# Variants of a minibinder against a gammaproteobacterial thioesterase

The target was a thioesterase from Gammaproteobacteria.

Target sequence: MDAFGHVNNVAYFRYFETARIALFEKADFADREAASGIGPILAATDCRFRIPLTYPDTVTVASWIEEVQEEQFTMGHAVFSHAHGRVAAEGFGRIVAYDYGRRCKSRLDTELRQRLLKLGRAD

Starting binder sequence: QSKTRRVYLYLYRITKKNGEIISEEIVDEVEIIVNPDGAVERIRKRSTLSEEELRKIEKEVAKLL

Computed backbone of the complex, before any changes:
């Protein structure tokens, strides 16, 4: 908390991370990492702040897959404040496939890429 | 082809007591589809939010896409 009773800007990145992990669970990244040794790593993230959050609040974090490529995918995020009735922040994340055994970037395995495409689109 | 997006809404309560953050947990989850024209379809709802609250969130999120 900062000196004026506002939520610290770092907290928005925690909200993005929690939402991103929930999406990783839907894609069953742990299954694919166990099968291939290749898992996700956050390569870049940002946050654009519109209004400061205050305590107490309830927030809704919206997350979506923006694009799925051969070696990476991107996500968008938004933080809606229920106390303020507005979007308080927007975010972005770029996630790369990483081969932990070889310690380098890798391709998304075929099954994981297909799961991500399905999670990002309406059927 | 226009792009339809699936969006995952996660509800967090953020509370503070005695200078400490008490809770930042996902308590509800809603899955929606946002069509290219901005129309929103709710696919999955596990939420304590009212319909009015959900519609407001959906409208505001659709503006970003």
């Amino acid at each position: 908390m900062d000196a004026f009773g506002h939520v610290n800007n770092v907290a928005y990145f925690r909200y993005f991370e929690t939402a991103r992990i929930a999406l990783f669970e839907k894609a069953d990244f742990a299954d694919r990492e166990a099968a291939s040794g290749i898992g996700p790593i956050l390569a870049a993230t940002d946050c654009r702040f519109r209004i400061p959050l205050t305590y107490p609040d309830t927030v809704t974090v919206a997350s979506w897959i923006e694009e799925v490529q051969e070696e990476q995918f991107t996500m968008g995020h938004a933080v809606f404040s229920h106390a303020h009735g507005r979007v308080a922040a927007e975010g972005f994340g770029r996630i790369v496939a990483y081969d932990y055994g070889r310690r380098c970037k890798s391709r998304l395995d075929t099954e994981l890429r297909q799961r991500l495409l399905k999670l990002g689109r309406a059927d | 082809q226009s792009k339809t997006r699936r969006v995952y809404l996660y509800l967090y309560r953020i509370t503070k007591k005695n200078g400490e953050i008490i809770s930042e947990e996902i308590v509800d989850e809603v899955e929606i589809i946002v069509n290219p024209d901005g129309a929103v379809e709710r696919i999955r709802k596990r939420s304590t939010l009212s319909e009015e609250e959900l519609r407001k969130i959906e409208k505001e999120v659709a503006k970003l896409l």

All structures and changes in binding were predicted by a computational model, and none was measured.

## The binder's first strand and its neighbours

Round 1 introduced I14L and V61W, and predicted affinity for the target worsened. On the binder's first strand, Leu14 kept isoleucine's contacts with target Tyr55, Asp57 and Val59 but no longer reached Tyr15. In the binder's helix, the larger Trp61 added target Ala78 and Phe80 to an existing contact with Ala62. Binder Tyr12 also lost two hydrogen bonds. Neither mutation could be blamed alone.

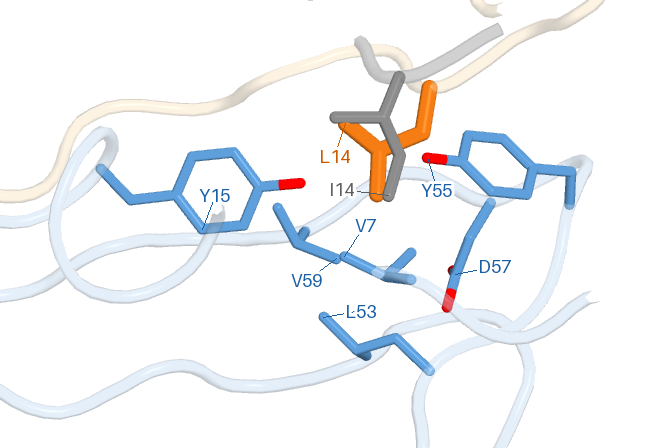
I14L near target Tyr15, Tyr55 and Val59, with the old side chain gray, the new one orange and target residues blue. These views use one predicted model apiece and draw its polar contacts as dashes; the text counts only contacts that most of the models share.

In round 2, the Y12F and I26L variant was predicted to bind as effectively as the running best, still the starting design. Lacking a hydroxyl, binder Phe12 gave up hydrogen bonds to the backbone of target Tyr15 and Ala19, but its ring stayed against Thr18, Val59 and Val61. Binder Leu26, in a loop, lost contact with target Thr18. Those interactions appeared dispensable in this pose.

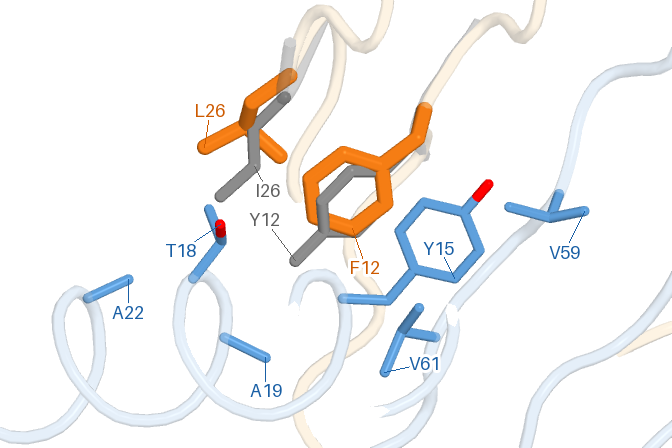
Y12F and I26L beside target Tyr15, Thr18, Ala19 and Val61.

With R6I and L9I in round 3, the binder was expected to bind less readily. Binder Arg6 had rested against target Leu119 and Arg121 and hydrogen-bonded to the backbone of Gly120 and Arg121, whereas Ile6 only grazed target Ser63. Binder Ile9 retained target Thr60 but lost Ala62. Release of the target's terminal loop was a plausible cause, although the mutations were not separated.

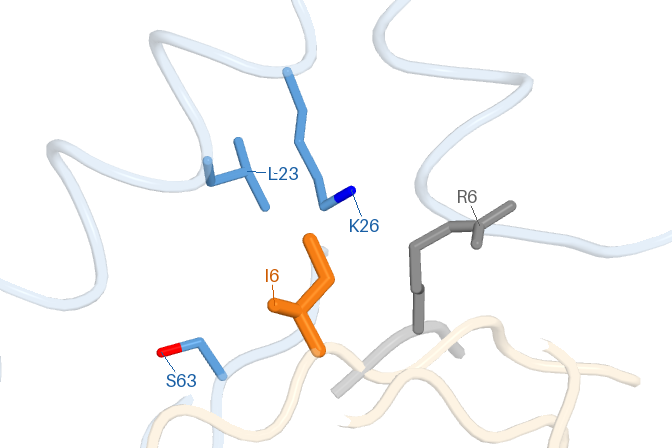
R6I near target Leu23, Lys26 and Ser63, with the old binder laid onto the new pose.

The round 4 variant, V7L with L9Q, was modelled as binding far less tightly than the running best. Binder Val7 had contacted target Ala62 and Trp64, and binder Leu9 had covered target Thr60 and Ala62. The variant could not be placed reliably, so its contacts were unknown. Extra bulk and a polar amide may have fitted this largely nonpolar surface poorly.

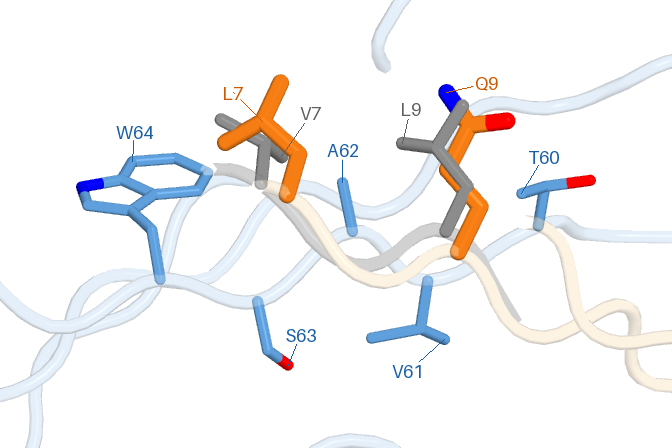
V7L and L9Q with the target strand from Thr60 to Trp64.

The computed outcome of K16L in round 5 was no change in target engagement. At the end of the first strand, binder Lys16 had touched target Met1 and Tyr55, and leucine kept only Tyr55. A nonpolar side chain apparently found little additional surface to cover in this pose, and the mutation was not retained.

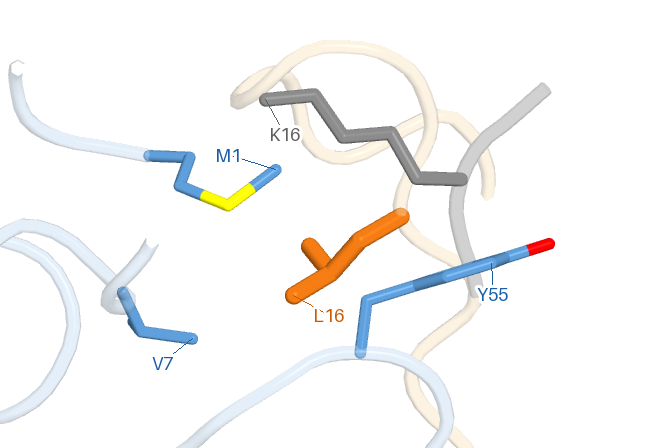
K16L near target Met1, Val7 and Tyr55.

Round 6 introduced L11E and I21L, and predicted affinity was maintained. Binder Glu11 still lay against target Thr58 but lost leucine's contact with His82. On the binder's second strand, Leu21 met target Tyr55 just as the similarly sized isoleucine had. The starting design remained the running best.

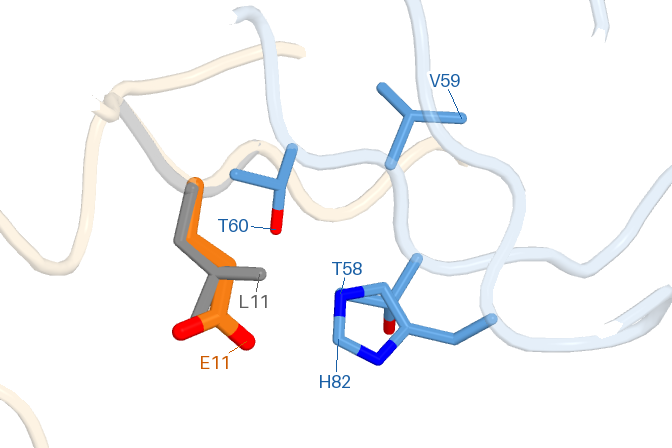
L11E beside target Thr58, Thr60 and His82.

## The strand pairing and the binder's helix

In round 7, the Y8K variant was a stronger predicted binder and became the running best. Binder Tyr8 had sat among target Leu23, Lys26 and Leu119 and paired with the backbone of Ser63. Lys8 instead hydrogen-bonded to the backbone of target Arg121, and the pose shifted.

The binder's first strand had slid by two residues along the target strand, a step that keeps alternating side chains facing the same way. In this new register, binder Tyr10 took over the former site of Tyr8, while binder Tyr12 and Lys16 paired with target Val61 and Asp57, respectively. The gain probably reflected this rearrangement more than lysine's own contact.

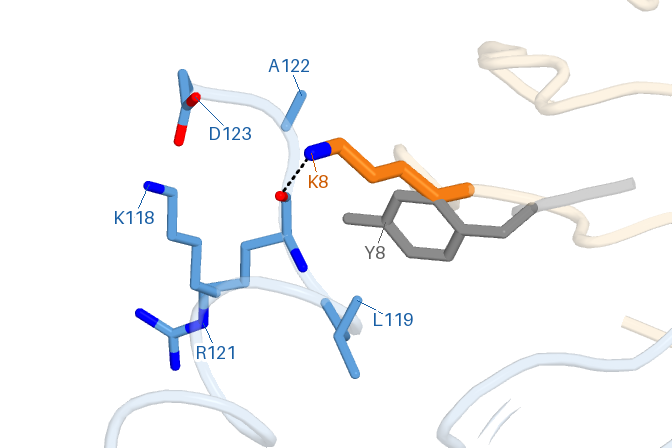
Y8K near target Leu119, Arg121 and Asp123, with the old binder laid onto the new pose.

With K8L and K16Y in round 8, the binder was predicted to bind less readily. Binder Leu8 left target Arg121 for Lys26 and the backbone of Ser63, both former partners of Tyr8. Binder Tyr16 touched target Val7 and Tyr55 but lost Tyr15 and the backbone pairing with Asp57. The pair seemed to unsettle the new register at both ends.

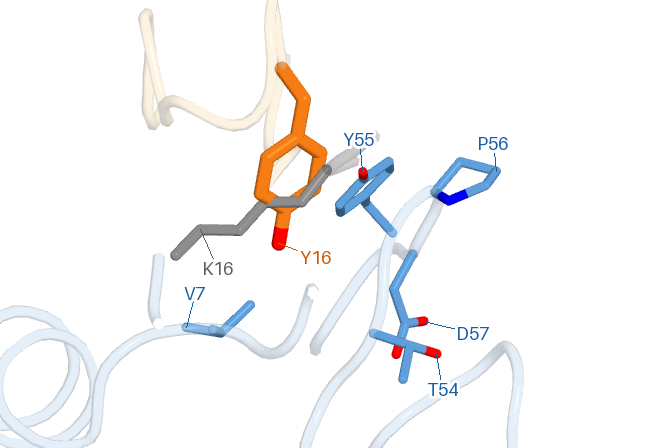
K16Y near target Val7, Tyr55 and Asp57, with the old binder laid onto the new pose.

The modelled outcome of R55K in round 9 was no change in engagement. Neither arginine nor lysine at this position in the binder's helix made a lasting contact with the target, and the exchange preserved the positive charge. A few contacts changed elsewhere without evident effect, and Arg55 was kept.

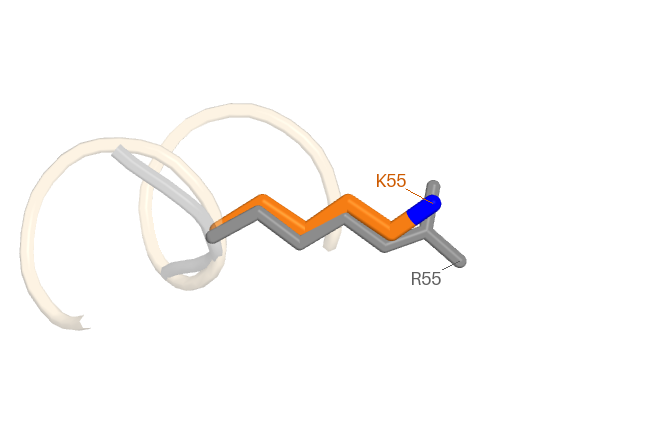
R55K, with no target residue close enough to be drawn.

Round 10 introduced Y10L and E24I, and predicted affinity worsened sharply. Binder Leu10 kept target Leu23 and the pairing with Ser63, but lost tyrosine's contacts with Lys26 and Leu119, including a hydrogen bond to the Leu119 backbone. Binder Glu24, in a loop, had only brushed target Thr18, and Ile24 made no stable contact. Loss of the large, hydroxyl-bearing ring was the likelier cause, though it was not tested alone.

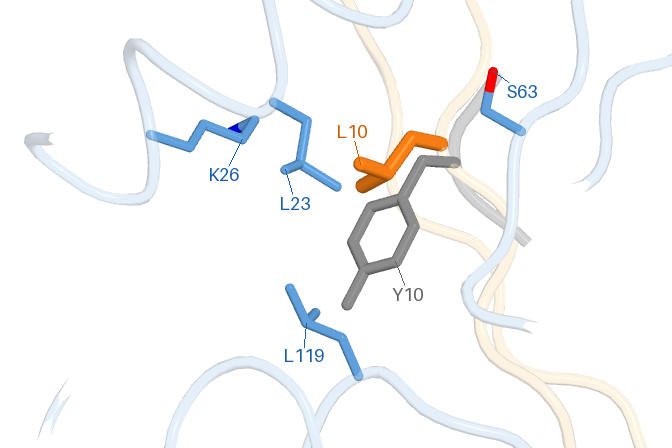
Y10L among target Leu23, Lys26, Ser63 and Leu119.

The round 11 variant, Y12K with L64S, was computed to bind less tightly than the running best. Binder Tyr12 had lain against target Thr18 and Ala22. Lys12 touched target Tyr15, hydrogen-bonded to Thr18 and paired with Val59 instead of Val61, suggesting a slip toward the starting register. The shift also placed binder Lys8 near the like charge of target Lys26. In the helix, binder Ser64 kept leucine's contact with target Glu90 and added a hydrogen bond to it.

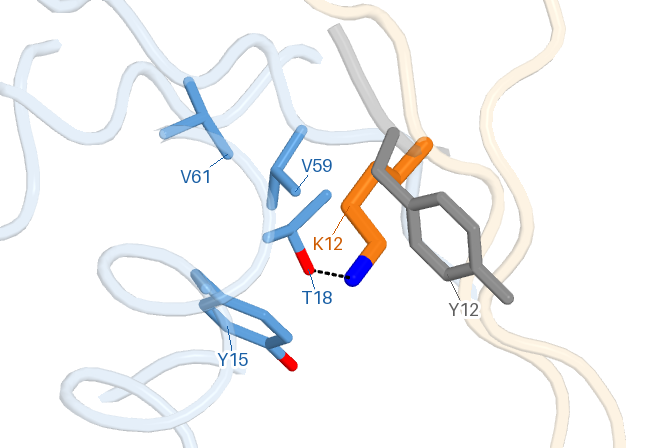
Y12K near target Tyr15, Thr18 and Val59, with the old binder laid onto the new pose.

## The binder's loops and the two faces of the target strand

The predicted outcome of E25K and I26P in round 12 was improved engagement, and both were carried forward. Binder position 25 had no lasting target contact before or after. Pro26 gave up isoleucine's contact with target Ala22, which binder Val27 took up instead. Proline restricts the backbone and may have set this loop in a favorable shape, but a contribution from the charge reversal could not be excluded.

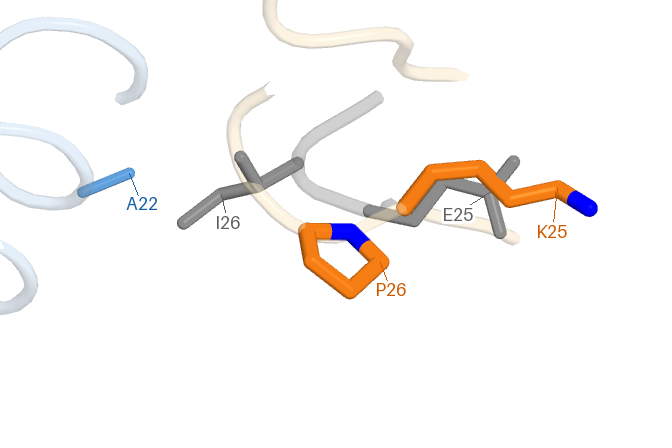
E25K and I26P near target Ala22.

In round 13, the L49F and V61K variant was a far weaker predicted binder, with no dependable pose. Binder Leu49, in a loop, had lightly touched target Thr60 and His82, while Val61 in the binder's helix had rested on target Trp64. A charge at that nonpolar contact may have been costly, although the bulkier Phe49 could also have interfered.

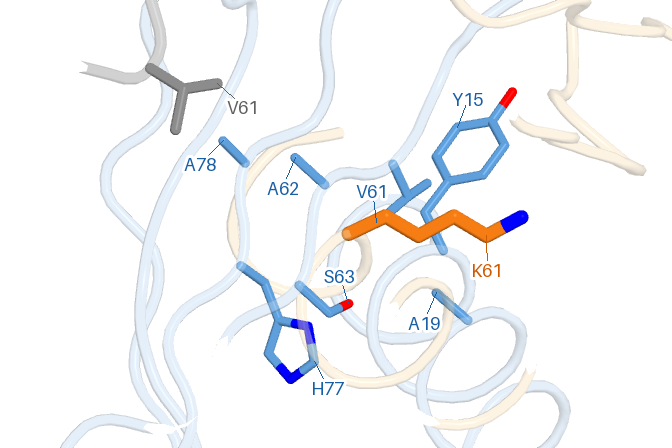
V61K near target Ala62, Ser63 and Ala78, with the variant laid onto the earlier design's pose.

With Y12F alone in round 14, the binder was expected to bind less readily. Binder Phe12 retained the contacts with target Thr18, Ala19 and Ala22 and the pairing with Val61, so the contacts did not explain the loss. The hydroxyl had seemed dispensable in round 2, but position 12 had then occupied a different site.

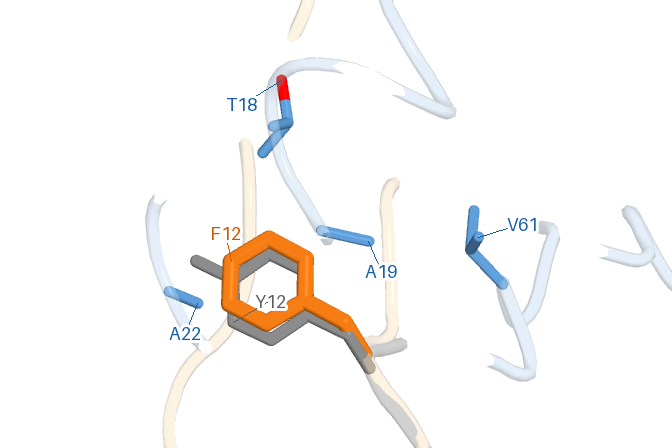
Y12F beside target Thr18, Ala19, Ala22 and Val61.

The round 15 variant, L11V with V27I, was modelled as binding about as tightly as the running best and was not kept. The shorter binder Val11 held target Thr60 but lost Ala62, and binder Ile27 lost valine's contacts with target Ala22 and Lys26. The pose shifted, and new hydrogen bonds from binder Arg6 to target Gly120 and Arg121 may have offset the losses.

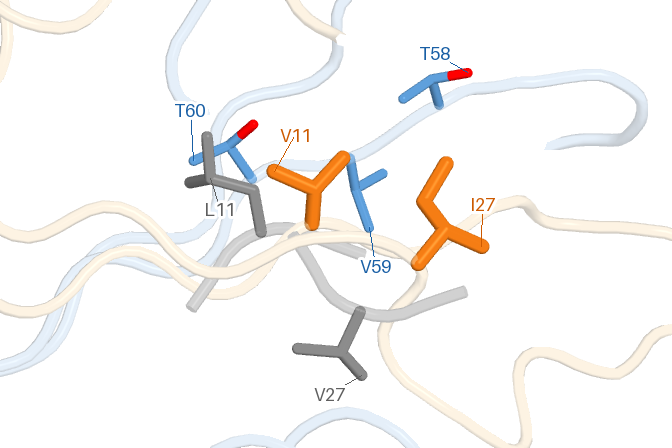
L11V and V27I with target Thr58, Val59 and Thr60, the old binder laid onto the new pose.

## The surface around target Tyr15 and Thr18

Round 16 introduced K16L and A39S, and predicted affinity improved, so both entered the running best. Binder Leu16 kept lysine's contacts with target Tyr15 and Tyr55 and its pairing with Asp57, while adding packing against Asp57 and Val59. Binder Ile21 also gained target Arg14 and Tyr15. Position 39, on the binder's fourth strand, had no steady contact in either form.

K16L had been neutral in round 5, and the shifted register had probably since brought it within reach of more nonpolar surface. An indirect effect of A39S remained possible.

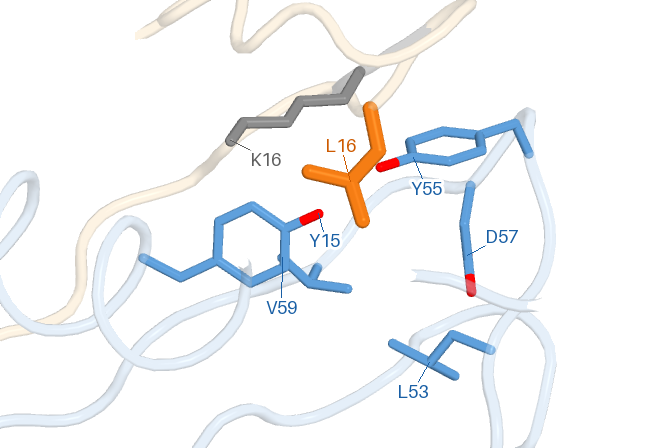
K16L among target Tyr15, Tyr55, Asp57 and Val59.

In round 17, the variant with the reversions K8Y and L16K was a weaker predicted binder. Binder Tyr8 reclaimed target Leu23, Lys26, Leu119 and Ser63, and binder Tyr10 lost its hydrogen bonds there. Binder Lys16 kept only target Tyr55. This return toward the starting pose supported the inference that a tyrosine at position 8 competed with Tyr10 for one site.

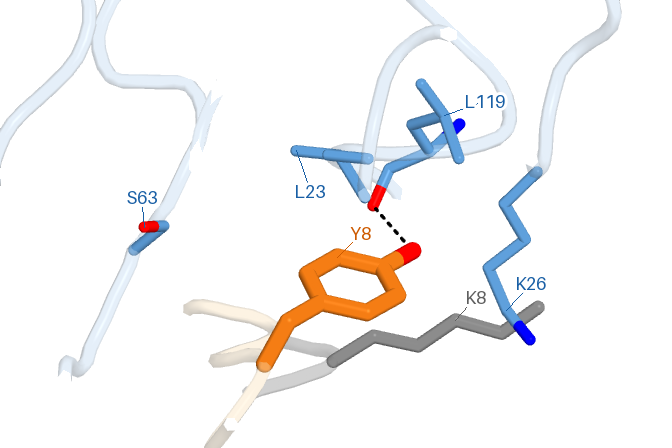
K8Y among target Leu23, Lys26, Ser63 and Leu119, with the old binder laid onto the new pose.

With I14A in round 18, the binder was computed to bind less readily. Binder Ala14 preserved the backbone pairing with target Val59, but its methyl group could not reach Tyr15 and Thr18 as isoleucine had. This single mutation suggested that side-chain packing mattered here even when the strand pairing was intact.

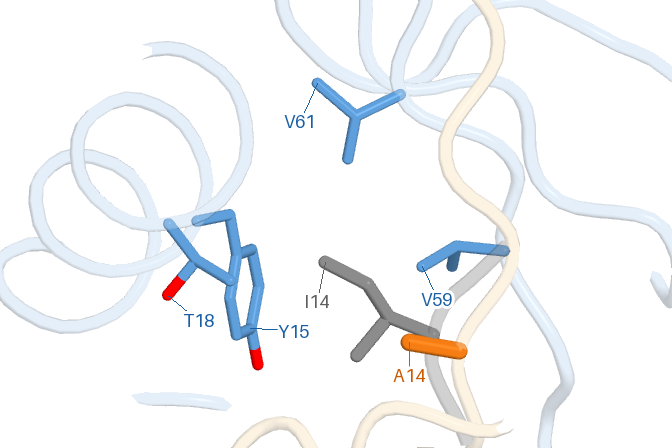
I14A beside target Tyr15, Thr18 and Val59.

The round 19 variant, Y12H with L49H, was predicted to bind about as tightly as the running best and was not retained. Binder His12 kept target Thr18, Ala19 and the pairing with Val61, but lost Ala22. Binder His49 replaced leucine's glancing contacts with a hydrogen bond to target Thr60. A polar ring may have substituted adequately for tyrosine, or the two mutations may have offset each other.

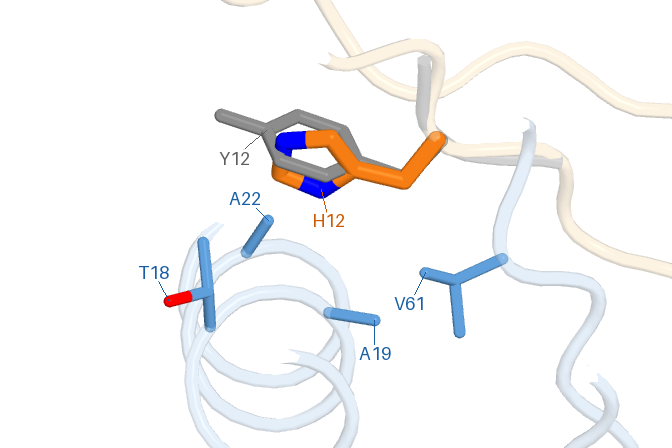
Y12H beside target Thr18, Ala19, Ala22 and Val61.

## The interface as a whole

The best design was that of round 16, carrying Y8K, K16L, E25K, I26P and A39S. It was predicted to bind far better than the starting design, and its interface was modelled with confidence.

Final binder sequence: QSKTRRVKLYLYRITLKNGEIISEKPVDEVEIIVNPDGSVERIRKRSTLSEEELRKIEKEVAKLL

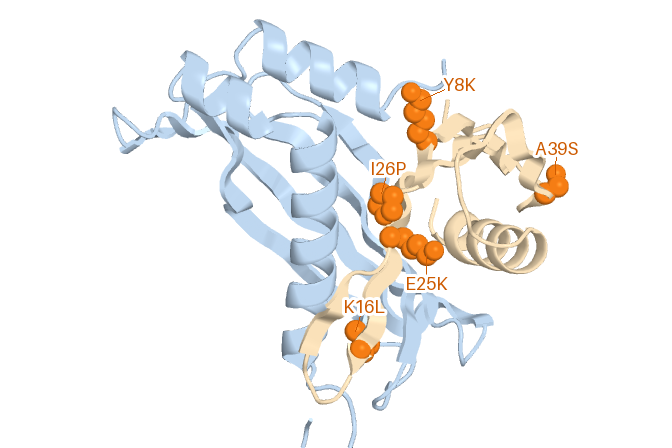
The final complex, with the target pale blue, the binder pale orange and side chains that differ from the start as orange spheres.

The predictions favored a binder strand whose positions 10, 12, 14 and 16 paired with the backbone of target Ser63, Val61, Val59 and Asp57. In that register, they favored tyrosine at 10 against target Leu23 and Leu119, and a polar aromatic ring at 12 against target Thr18 and Ala19. Sizeable aliphatic side chains at 14 and 16 covered the surface around target Tyr15, while lysine at 8 appeared to leave the tyrosine site free for position 10.

Around this core, the favored design placed the nonpolar binder residues Val7, Leu9, Val61 and Leu65 on target Trp64, and its proline-containing loop presented Val27 to target Ala22. Binder Arg5, Arg6 and Glu29 formed salt bridges with target Glu66, Asp123 and Lys26, respectively.

In this pose, the predictions disfavored alanine at binder position 14 and phenylalanine at 12. On the less direct evidence of paired mutations, they also argued against tyrosine or leucine at 8, leucine at 10, tyrosine at 16, and lysine at 12 or 61.